Sequential mutation of a nanobody against a DUF1292 domain-containing protein

The target was a DUF1292 domain-containing protein, and the binder was a nanobody (VHH). The site posed a mixed chemical problem. Greasy and aromatic target residues (Phe24, Tyr26, Ile28, Ile38, Pro41, Phe55) lay among many acids (Glu12, Glu14, Asp16, Asp30, Asp43, Glu44, Glu53, Glu56). A binder therefore had to bury hydrophobic surface while giving the carboxylates suitable partners. All structures and outcomes described here were computed by a predictive model; none was measured, and whether any design binds is unknown.

Target sequence: MTEGHLRILGFEKETDESDESNPFYYYILDVTPGLSFITQPSDEVENGEWTVEMFEVAEIKIKDFKELSTLLEILNKNKDE

Starting nanobody: EVQLVESGGGLVQPGGSLRLSCAASGYTSRLILSGWYRQAPGKGREFVAAIFYRDYERYADSVKGRFTISRDNSKNTVYLQMNSLRAEDTAVYYCAASRFRASSYDYWGQGTQVTVSS

A model of the two together, with the target as the first chain:
């Protein structure tokens, strides 16, 4: 999926400048305090294709915008606020 | 809270090697960055290496090809393998870690001295 897709889904850009000479950014989205999604760092993105992982559950990887959109709809509909 | 404890520092000759360890304890879930900074006398603290999230390794240009960062999740320990050491690598090395959604490192160790001298 693209960065435009990530923004449509409500992902927020985070910039890391730990190495001032080689900064990078990534995207995150919180669904609940224990359930979040994260991307690879910007300099590891190949051909503009972003992959979304479930934070601390890296076996769950999502590349398709429509699949992720549907999943987020289900999660947001069924979570306790 | 997270507590970080460095070990493995010491005195070594130029061209030698050292392996630093950073053991993490306490509530270690949701850490997103774990890595190393160093500070030489009279200088500012500088970035050395880090692991972002799962596997993404980062290195300062000055240490690329000489230092390798790694992690053993079963021990909650991050390692810095330092090879081909030079006099300019002499510093106190600090382990640091950051939680998810933090823009800066939240946790710091006490430091371990590395001295590279003939």
């Amino acid at each position: 999926m693209t960065e435009g897709h990530l923004r449509i889904l409500g992902f927020e850009k985070e910039t890391d400048e730990s190495d001032e000479s080689n900064p990078f950014y990534y995207y995150i989205l919180d669904v609940t305090p224990g359930l979040s999604f994260i991307t690879q760092p910007s300099d590891e993105v190949e051909n503009g294709e972003w992959t979304v992982e479930m934070f601390e559950v890296a076996e769950i990887k999502i590349k398709d915008f429509k699949e992720l959109s549907t999943l987020l709809e289900i999660l947001n509909k069924n979570k306790d606020e | 809270e997270v507590q970080l404890v460095e070990s493995g520092g010491g005195l070594v000759q130029p061209g030698g090697s050292l392996r630093l360890s950073c053991a993490a304890s306490g509530y270690t879930s949701r850490l997103i960055l774990s890595g190393w900074y160093r500070q030489a006398p009279g200088k500012g603290r500088e970035f050395v290496a880090a692991i972002f999230y799962r596997d993404y390794e980062r290195y300062a240009d000055s240490v690329k090809g000489r230092f390798t960062i790694s992690r053993d999740n079963s021990k909650n320990t991050v390692y810095l393998q330092m090879n081909s050491l030079r006099a300019e690598d002499t510093a106190v090395y600090y382990c640091a870690a950051s939680r998810f959604r933090a823009s800066s490192y939240d946790y710091w160790g006490q430091g371990t001295q590395v001295t590279v001298s003939s």

Numbering ran sequentially along each chain as shown. In the starting model, Phe52, Tyr53 and Tyr56 of CDR2 covered much of the greasy surface, Arg58 paired with target Asp43, and Arg101 of CDR3 paired with target Glu12 and Asp30. Each mutant below was compared with the running best, which was at first this starting design.

1. The first mutant carried tryptophan in place of Tyr53, histidine in place of Tyr56 and leucine in place of Tyr105. Scored against the running best, its predicted binding was judged equivalent, and the starting design was retained. In CDR2, Tyr53 had packed on target Ile38 and Phe55 and had hydrogen-bonded to the backbone of Met54 and Glu56. Trp53 kept the packing, added Ala58 and lost those hydrogen bonds. His56 held the contacts of Tyr56 with Gln40, Pro41 and Glu44 and gained a hydrogen bond to Glu44. In CDR3, Leu105 lost a slight contact with Ser18. Gains and losses may have offset one another, but the three effects could not be separated.

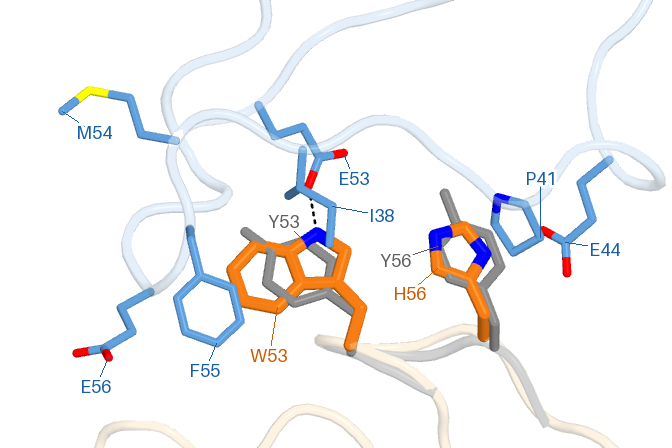
Tryptophan in place of Tyr53 and histidine in place of Tyr56 (old side chains gray, new ones orange), near target residues Ile38, Pro41, Glu44 and Phe55 (blue). Dashes in these pictures mark polar contacts in a single prediction; the discussion ignores those that don't recur across predictions.

2. The next mutant carried arginine in place of Leu33, in CDR1. It was predicted to bind the target better than the running best, and it became the new running best. Leu33 had made only marginal contact with target Asp16 and Ser18. Arg33 packed on Asp16, formed a salt bridge with it and hydrogen-bonded to Tyr26, at the cost of one hydrogen bond from Tyr53 to the backbone of Glu56. As this was a single mutation, the gain belonged to it, probably because a positive charge now faced an acid that had lacked a partner.

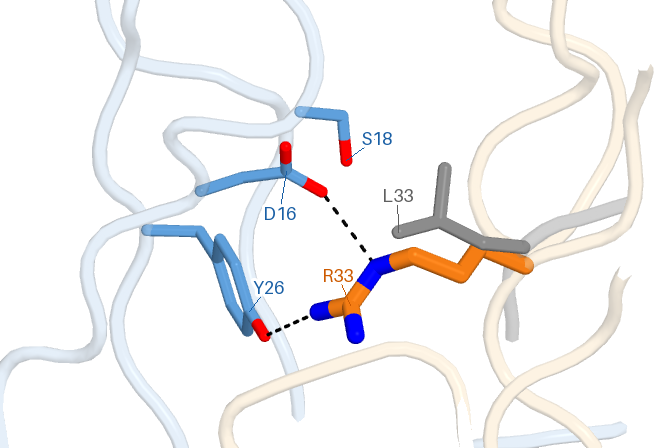
Arginine in place of Leu33, near target residues Asp16, Ser18 and Tyr26.

3. This mutant carried serine in place of Arg33 and lysine in place of Arg58. Its predicted affinity for the target was far lower than that of the running best, which was kept. Ser33 made no lasting contact, so the salt bridge to Asp16 and the hydrogen bond to Tyr26 both vanished. In CDR2, Arg58 had packed on target Phe24 and paired with Asp43; Lys58 instead hydrogen-bonded to the backbone of Asn22. The loss of two salt bridges to acids probably accounted for the drop, though the share of each mutation was unresolved.

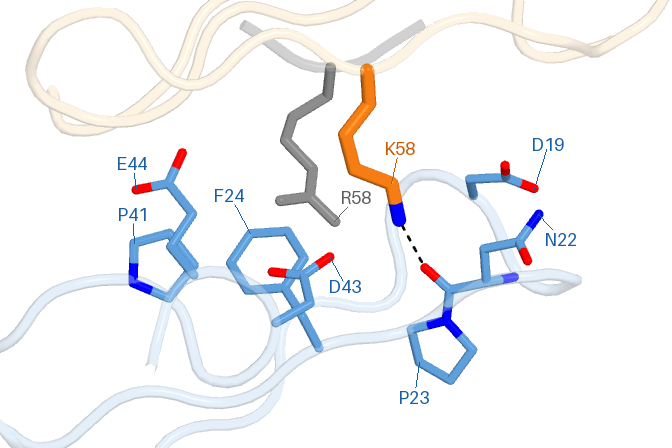
Lysine in place of Arg58, near target residues Asn22, Phe24, Pro41 and Asp43.

4. Here valine replaced Ile32, methionine replaced Tyr56 and isoleucine replaced Tyr105. The modelled interaction with the target was greatly weakened, and the running best stood. In CDR1, Ile32 had packed on target Tyr26, Ile38 and Phe55, whereas the smaller Val32 only grazed them. Met56 moved its packing to Phe24 and Pro41, leaving Gln40 and Glu44. Ile105 lost the packing of Tyr105 on Ser18. Arg54 gained a salt bridge with Glu44, which evidently did not compensate. Reduced hydrophobic contact at position 32 may have contributed, but the mutations were not tested apart.

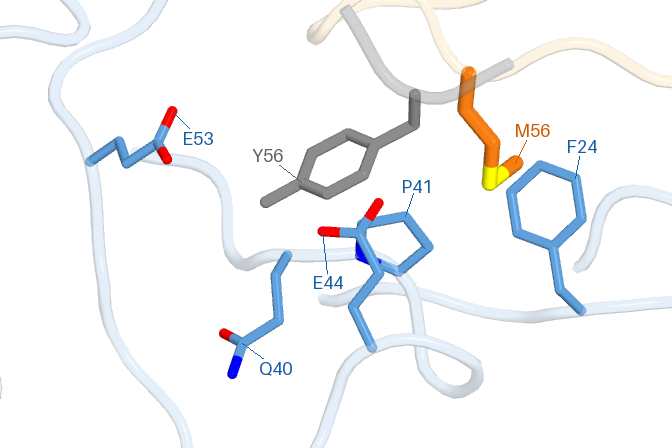
Methionine in place of Tyr56, near target residues Phe24, Gln40, Pro41 and Glu44.

5. A single mutation placed arginine at position 105 of CDR3 in place of Tyr105. Measured against the running best, the mutant was predicted to be equivalent, and it was not carried forward. Tyr105 had packed on target Ser18, while Arg105 found no steady partner. Hydrogen bonds from Arg33 to Tyr26 and from Tyr37 to the backbone of Ser18 were also lost, though Arg33 now packed on Ser18. The small change in outcome suggested that the contact of Tyr105 contributed little.

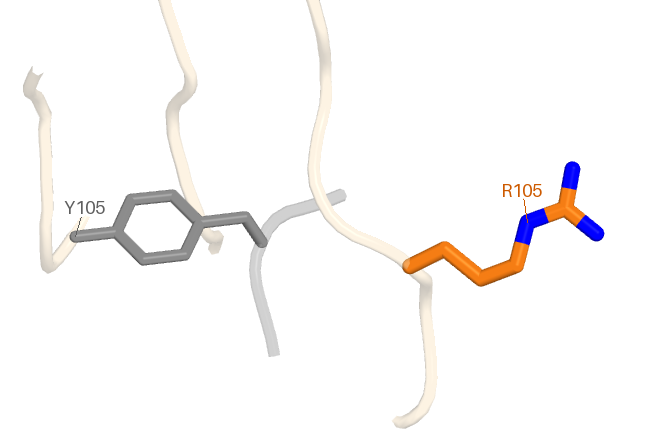
Arginine in place of Tyr105, with the old binder laid onto the new pose; no target residue is close enough to be drawn.

6. Glutamate was introduced in place of Tyr56, in CDR2. When the mutant was scored against the running best, its predicted binding was judged far worse, and the running best was unchanged. Tyr56 had packed on target Gln40, Pro41 and Glu44. Glu56 of the binder lost all of that packing and sat near target Glu44 with the same charge. Tyr53 also lost a hydrogen bond to target Glu53. The likely reason was the exchange of an aromatic contact for repulsion between two acids.

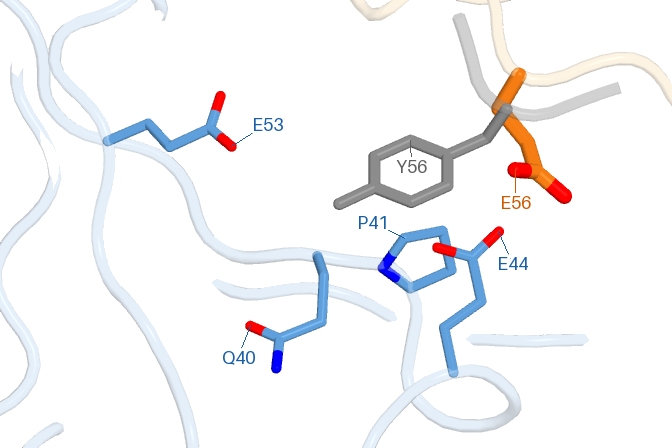
Glutamate in place of Tyr56, near target residues Gln40, Pro41, Glu44 and Glu53.

7. This mutant combined methionine in place of Ile32, phenylalanine in place of Arg33 and leucine in place of Phe52. It was predicted to bind the target far worse than the running best, which was retained. Before mutation, Ile32 had packed on target Tyr26, Ile38 and Phe55; Arg33 had paired with Asp16; and Phe52 had packed on Phe24, Tyr26 and Pro41. None of the three new side chains was placed reliably by the model, so their contacts could not be read. Phe33 could not, in any case, have replaced the charge of Arg33.

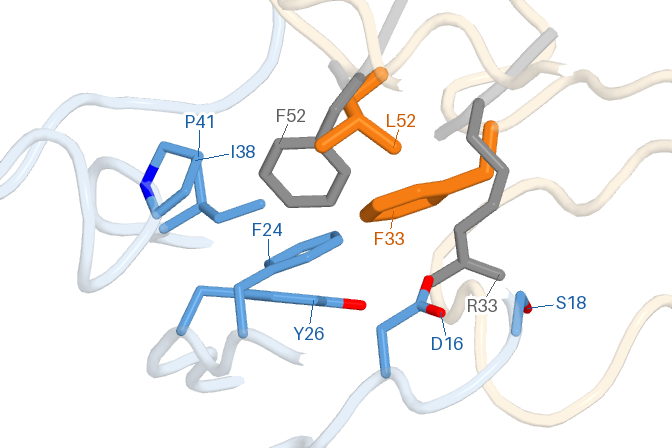
Phenylalanine in place of Arg33 and leucine in place of Phe52, near target residues Asp16, Phe24, Tyr26 and Pro41.

8. Glycine replaced Arg30, tryptophan replaced Tyr53 and glycine replaced Arg54. The predicted affinity of this mutant was higher than that of the running best, whose place it took. Gly30 lost the side-chain packing of Arg30 on target Phe55 and Glu56 but kept the backbone hydrogen bond to Glu56. Gly54 gave up a salt bridge with Glu53. Trp53 exchanged the contacts of Tyr53 with Glu53 and Phe55 for packing on Phe24, Tyr26 and Pro41, kept Ile38, and hydrogen-bonded to the backbone of Thr39. Arg58 gained a salt bridge with Glu44. The broader aromatic contact of Trp53 was a plausible source of the gain, but the three mutations had arrived together.

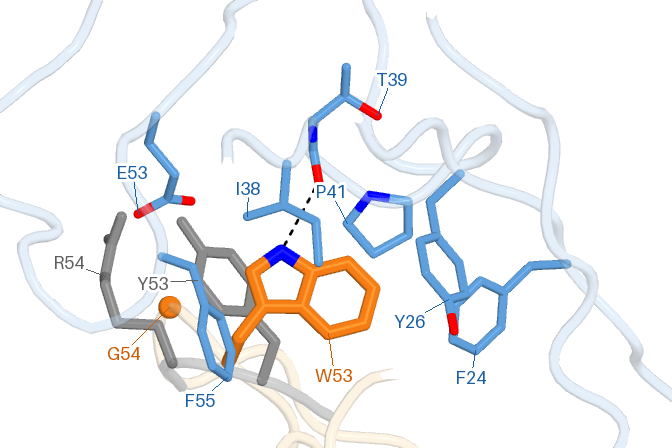
Tryptophan in place of Tyr53 and glycine in place of Arg54, near target residues Phe24, Ile38, Thr39 and Glu53.

9. Leucine was placed at three positions, replacing Gly30, Ile32 and Phe100. In this mutant the predicted interaction with the target was preserved, and the running best was not replaced. Leu30 added packing on target Phe55 and kept the backbone hydrogen bond to Glu56. Leu32 retained Tyr26 but lost Ile38 and Phe55. In CDR3, Leu100 kept Ile28 and Phe55 but lost Ser36. All three side chains remained hydrophobic, which may be why the combined change was tolerated.

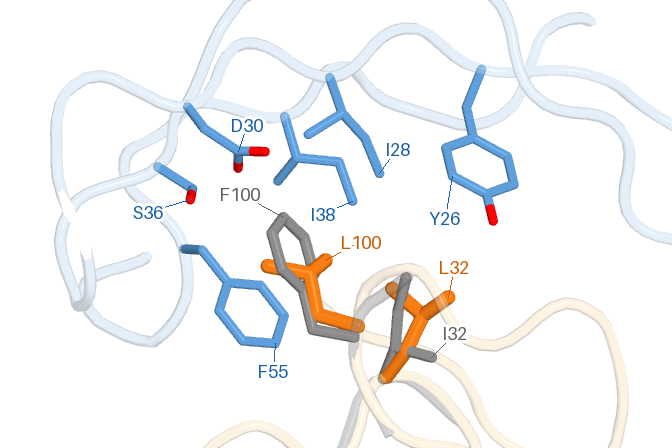
Leucine in place of Ile32 and Phe100, near target residues Tyr26, Ile28, Ser36, Ile38 and Phe55.

10. Tyrosine was returned to position 53 in place of Trp53, alone. Against the running best, this mutant was predicted to be far worse, and Trp53 stayed. The packing of Trp53 on target Phe24, Tyr26 and Pro41 disappeared, as did its hydrogen bond to the backbone of Thr39. Tyr53 kept Ile38 and turned to Glu53, Phe55 and Glu56, with hydrogen bonds to the backbone of Met54 and Glu56. Arg58 lost its salt bridge with Glu44. The result isolated the value of tryptophan in this background, probably through its larger aromatic surface.

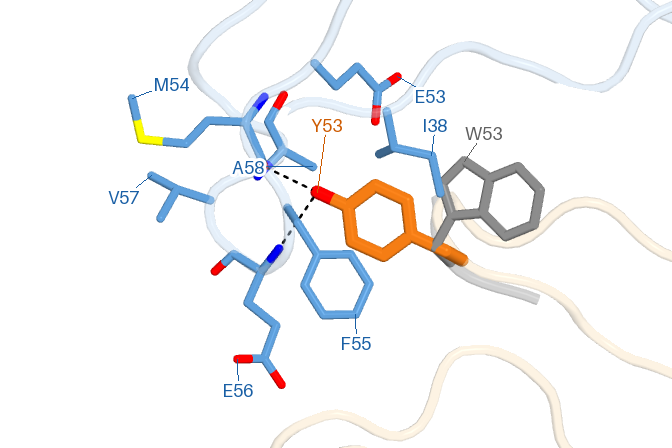
Tyrosine in place of Trp53, near target residues Ile38, Glu53, Met54, Phe55 and Glu56.

11. Serine replaced Gly30, tyrosine replaced Trp53 and glutamine replaced Arg58. Scoring against the running best gave a predicted binding that was far worse, so nothing was carried forward. The model placed none of the new side chains with confidence, and their contacts remained unknown. Trp53 had packed on target Phe24, Tyr26, Ile38 and Pro41, and Arg58 had paired with Asp43 and Glu44. The neutral Gln58 could not form those salt bridges, which probably contributed alongside the loss of Trp53.

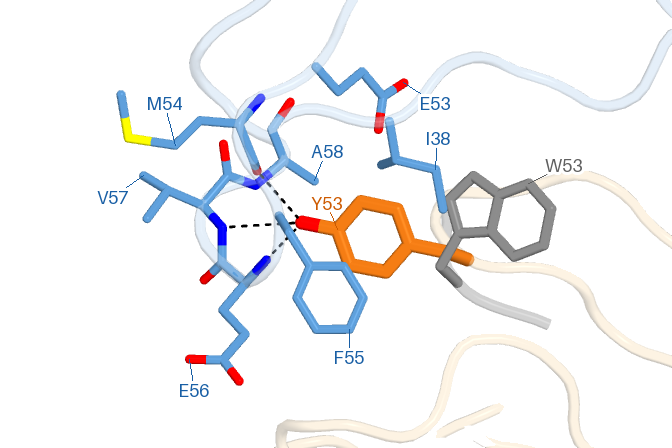
Tyrosine in place of Trp53, shown with target residues Ile38, Glu53, Met54, Phe55 and Glu56.

12. Asparagine was introduced in place of Phe52, in CDR2. The mutant was predicted to bind the target far worse than the running best, which remained in place. Phe52 had packed on target Asp16 and Phe24; Asn52 made only fleeting contact with Phe24 and Pro41. Arg58 exchanged its salt bridge with Glu44 for a hydrogen bond to the backbone of Asn22, and Tyr105 lost a hydrogen bond to Ser18. A small polar side chain was presumably a poor substitute for an aromatic ring against Phe24.

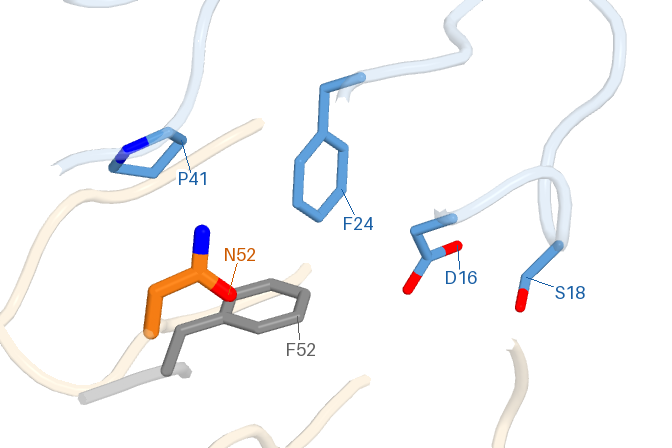
Asparagine in place of Phe52, near target residues Asp16, Ser18, Phe24 and Pro41.

13. Tyrosine replaced Arg58 and proline replaced Phe100. The predicted affinity was far lower than that of the running best, and the mutant was set aside. Tyr58 still packed on target Phe24 and hydrogen-bonded to Asp43, but the salt bridges with Asp43 and Glu44 were gone. Pro100 kept Ile28 and Phe55 and lost Ser36. Trp53 no longer packed on Phe24. Loss of the positive charge at position 58 probably mattered, although the part played by Pro100 was not isolated.

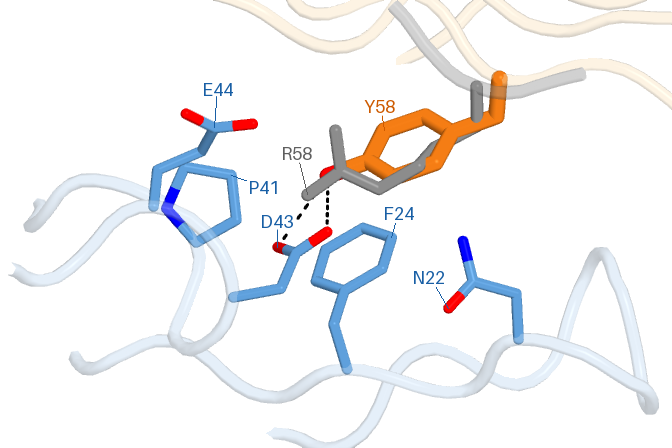
Tyrosine in place of Arg58, near target residues Asn22, Phe24, Pro41, Asp43 and Glu44.

14. Histidine replaced Ser29, in CDR1, and isoleucine replaced Phe100, in CDR3. The modelled interaction with the target was strengthened, and this mutant became the running best. His29, like Ser29, made only slight contact with target Glu56. Ile100 kept the packing of Phe100 on Ile28 and Phe55 but lost Ser36, while Arg33 regained its hydrogen bond to Tyr26. These contacts did not clearly explain the gain, nor could it be assigned to either mutation.

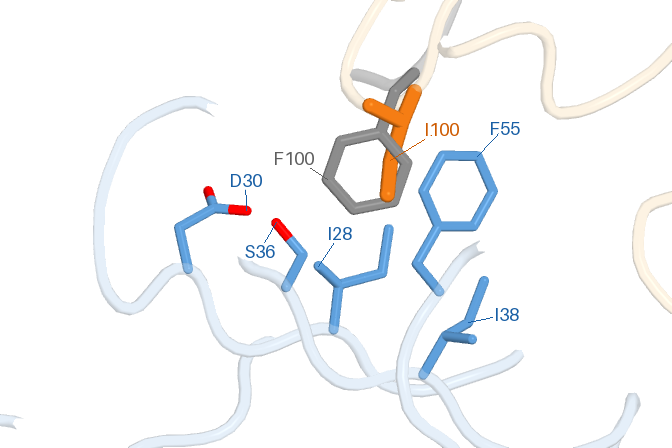
Isoleucine in place of Phe100, near target residues Ile28, Asp30, Ser36, Ile38 and Phe55.

15. Tryptophan was introduced in place of Ile32. Set against the running best, the mutant was predicted to be far worse, and Ile32 was kept. Trp32 still packed on target Tyr26, Ile38 and Phe55, so its direct contacts looked intact. Around it, however, Trp53 lost Phe24 and Tyr26, and Arg33 lost its hydrogen bond to Tyr26. The bulk of the new side chain may have disturbed these neighbours.

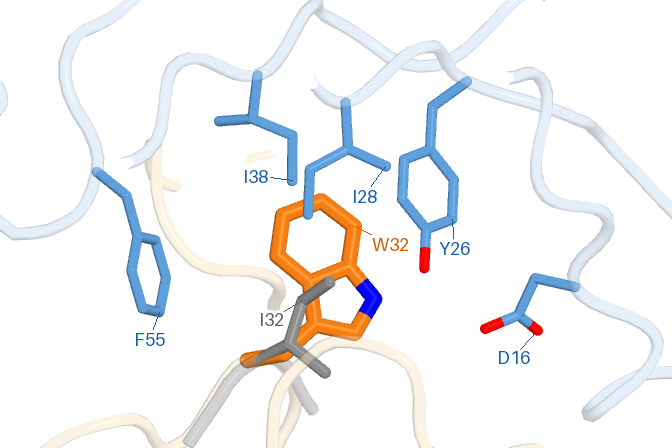
Tryptophan in place of Ile32, near target residues Asp16, Tyr26, Ile28, Ile38 and Phe55.

16. Arginine replaced Gly30 and phenylalanine replaced Leu31, both in CDR1. Scored against the running best, the mutant was judged equivalent in predicted binding and was not adopted. Arg30 gained a salt bridge with target Glu53, a hydrogen bond to the backbone of Phe55, and packing on Phe55 and Glu56; the backbone hydrogen bond to Glu56 persisted. Phe31, like Leu31, touched Phe55 only lightly. Why so many added contacts brought no predicted gain was not evident from the model.

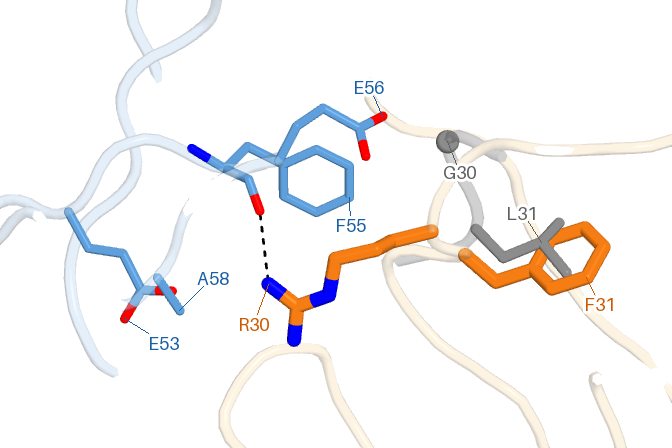
Arginine in place of Gly30 and phenylalanine in place of Leu31, near target residues Glu53, Phe55, Glu56 and Ala58.

17. Glutamate replaced Ile32, histidine replaced Tyr56 and lysine replaced Arg101. This mutant was predicted to bind the target far worse than the running best, which was unchanged. Glu32 kept only Phe55 and came near target Glu56, an acid facing an acid. His56 retained the packing of Tyr56 and gained a hydrogen bond to Glu44. In CDR3, Lys101 kept Ile28 and the salt bridge with Asp30 but lost those with Glu12 and Glu14. The added negative charge was a probable contributor, though the mutations were not separated.

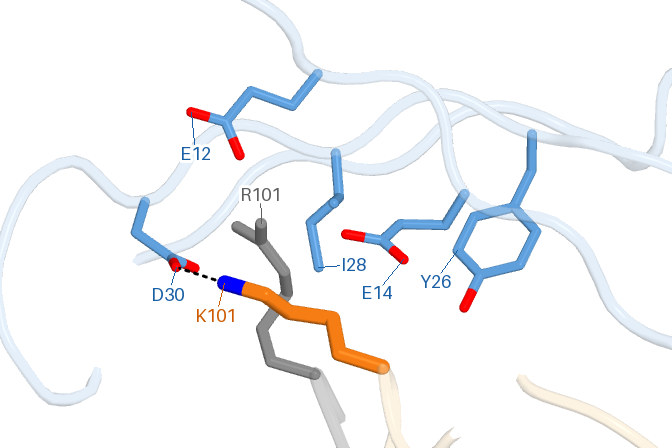
Lysine in place of Arg101, near target residues Glu12, Glu14, Ile28 and Asp30.

18. Tyrosine replaced Arg58, this time alone. The mutant's predicted affinity was lower than that of the running best, which was retained. Tyr58 packed on target Phe24, Pro41 and Asp43 and hydrogen-bonded to Asp43, but both salt bridges, with Asp43 and Glu44, were lost. Trp53 also gave up its packing on Phe24 and Tyr26. Added aromatic contact apparently did not make up for the missing positive charge.

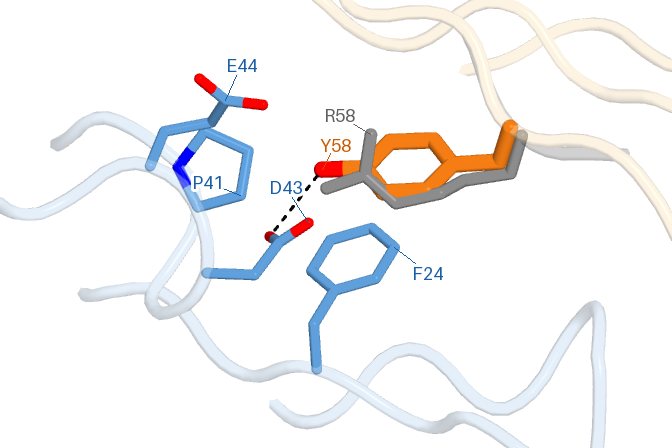
Tyrosine in place of Arg58, near target residues Phe24, Pro41, Asp43 and Glu44.

The overall best was therefore the mutant of paragraph 14, which differed from the starting design by His29, Gly30, Arg33, Trp53, Gly54 and Ile100. It was predicted to bind far better than the start, with a confidently modelled interface.

Final nanobody: EVQLVESGGGLVQPGGSLRLSCAASGYTHGLIRSGWYRQAPGKGREFVAAIFWGDYERYADSVKGRFTISRDNSKNTVYLQMNSLRAEDTAVYYCAASRIRASSYDYWGQGTQVTVSS

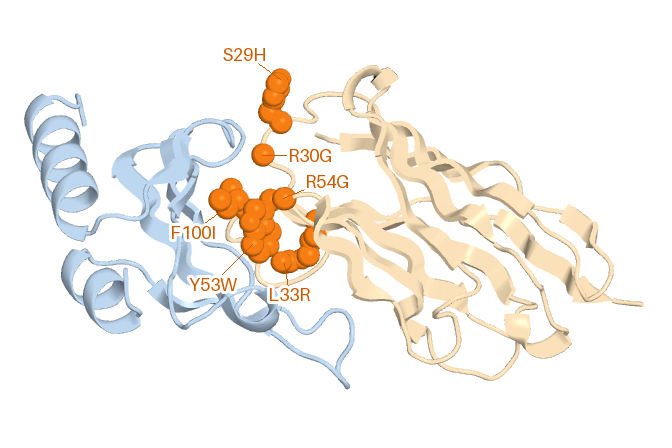
The whole final complex, with the target in pale blue, the binder in pale orange and the side chains that differ from the start as orange spheres.

Taken together, the predictions favored a binder that set a greasy, aromatic centre against the target's hydrophobic strands and ringed it with arginines. At position 53, tryptophan was preferred to tyrosine once Gly30 and Gly54 were present; in the starting background, with two other mutations, it had made no difference. Position 52 favored phenylalanine over asparagine, and position 56 favored tyrosine over glutamate. Histidine at 56 kept the contacts, but it was only tested in company. Position 32 called for a medium-sized hydrophobic side chain: isoleucine served best, leucine was tolerated within a triple mutant, and tryptophan was strongly disfavored.

For the acids, arginine was favored at position 33, opposite target Asp16, and at position 58, opposite Asp43 and Glu44. Lysine and glutamine at 58 appeared only in poor combinations, whereas tyrosine was disfavored even alone. Arg101 met Glu12, Glu14 and Asp30, but its one replacement, lysine, was never tested by itself. Positions 30 and 105 looked more permissive: arginine at 105 was neutral, and leucine or arginine at 30 was neutral in combination. Isoleucine at 100 belonged to a favorable pair, so its own merit remained open.

The predictions advised against placing acids beside this acidic surface, polar side chains in its aromatic centre, or excess bulk at position 32. They also cautioned against counting contacts alone, since some mutants gained several without any predicted benefit.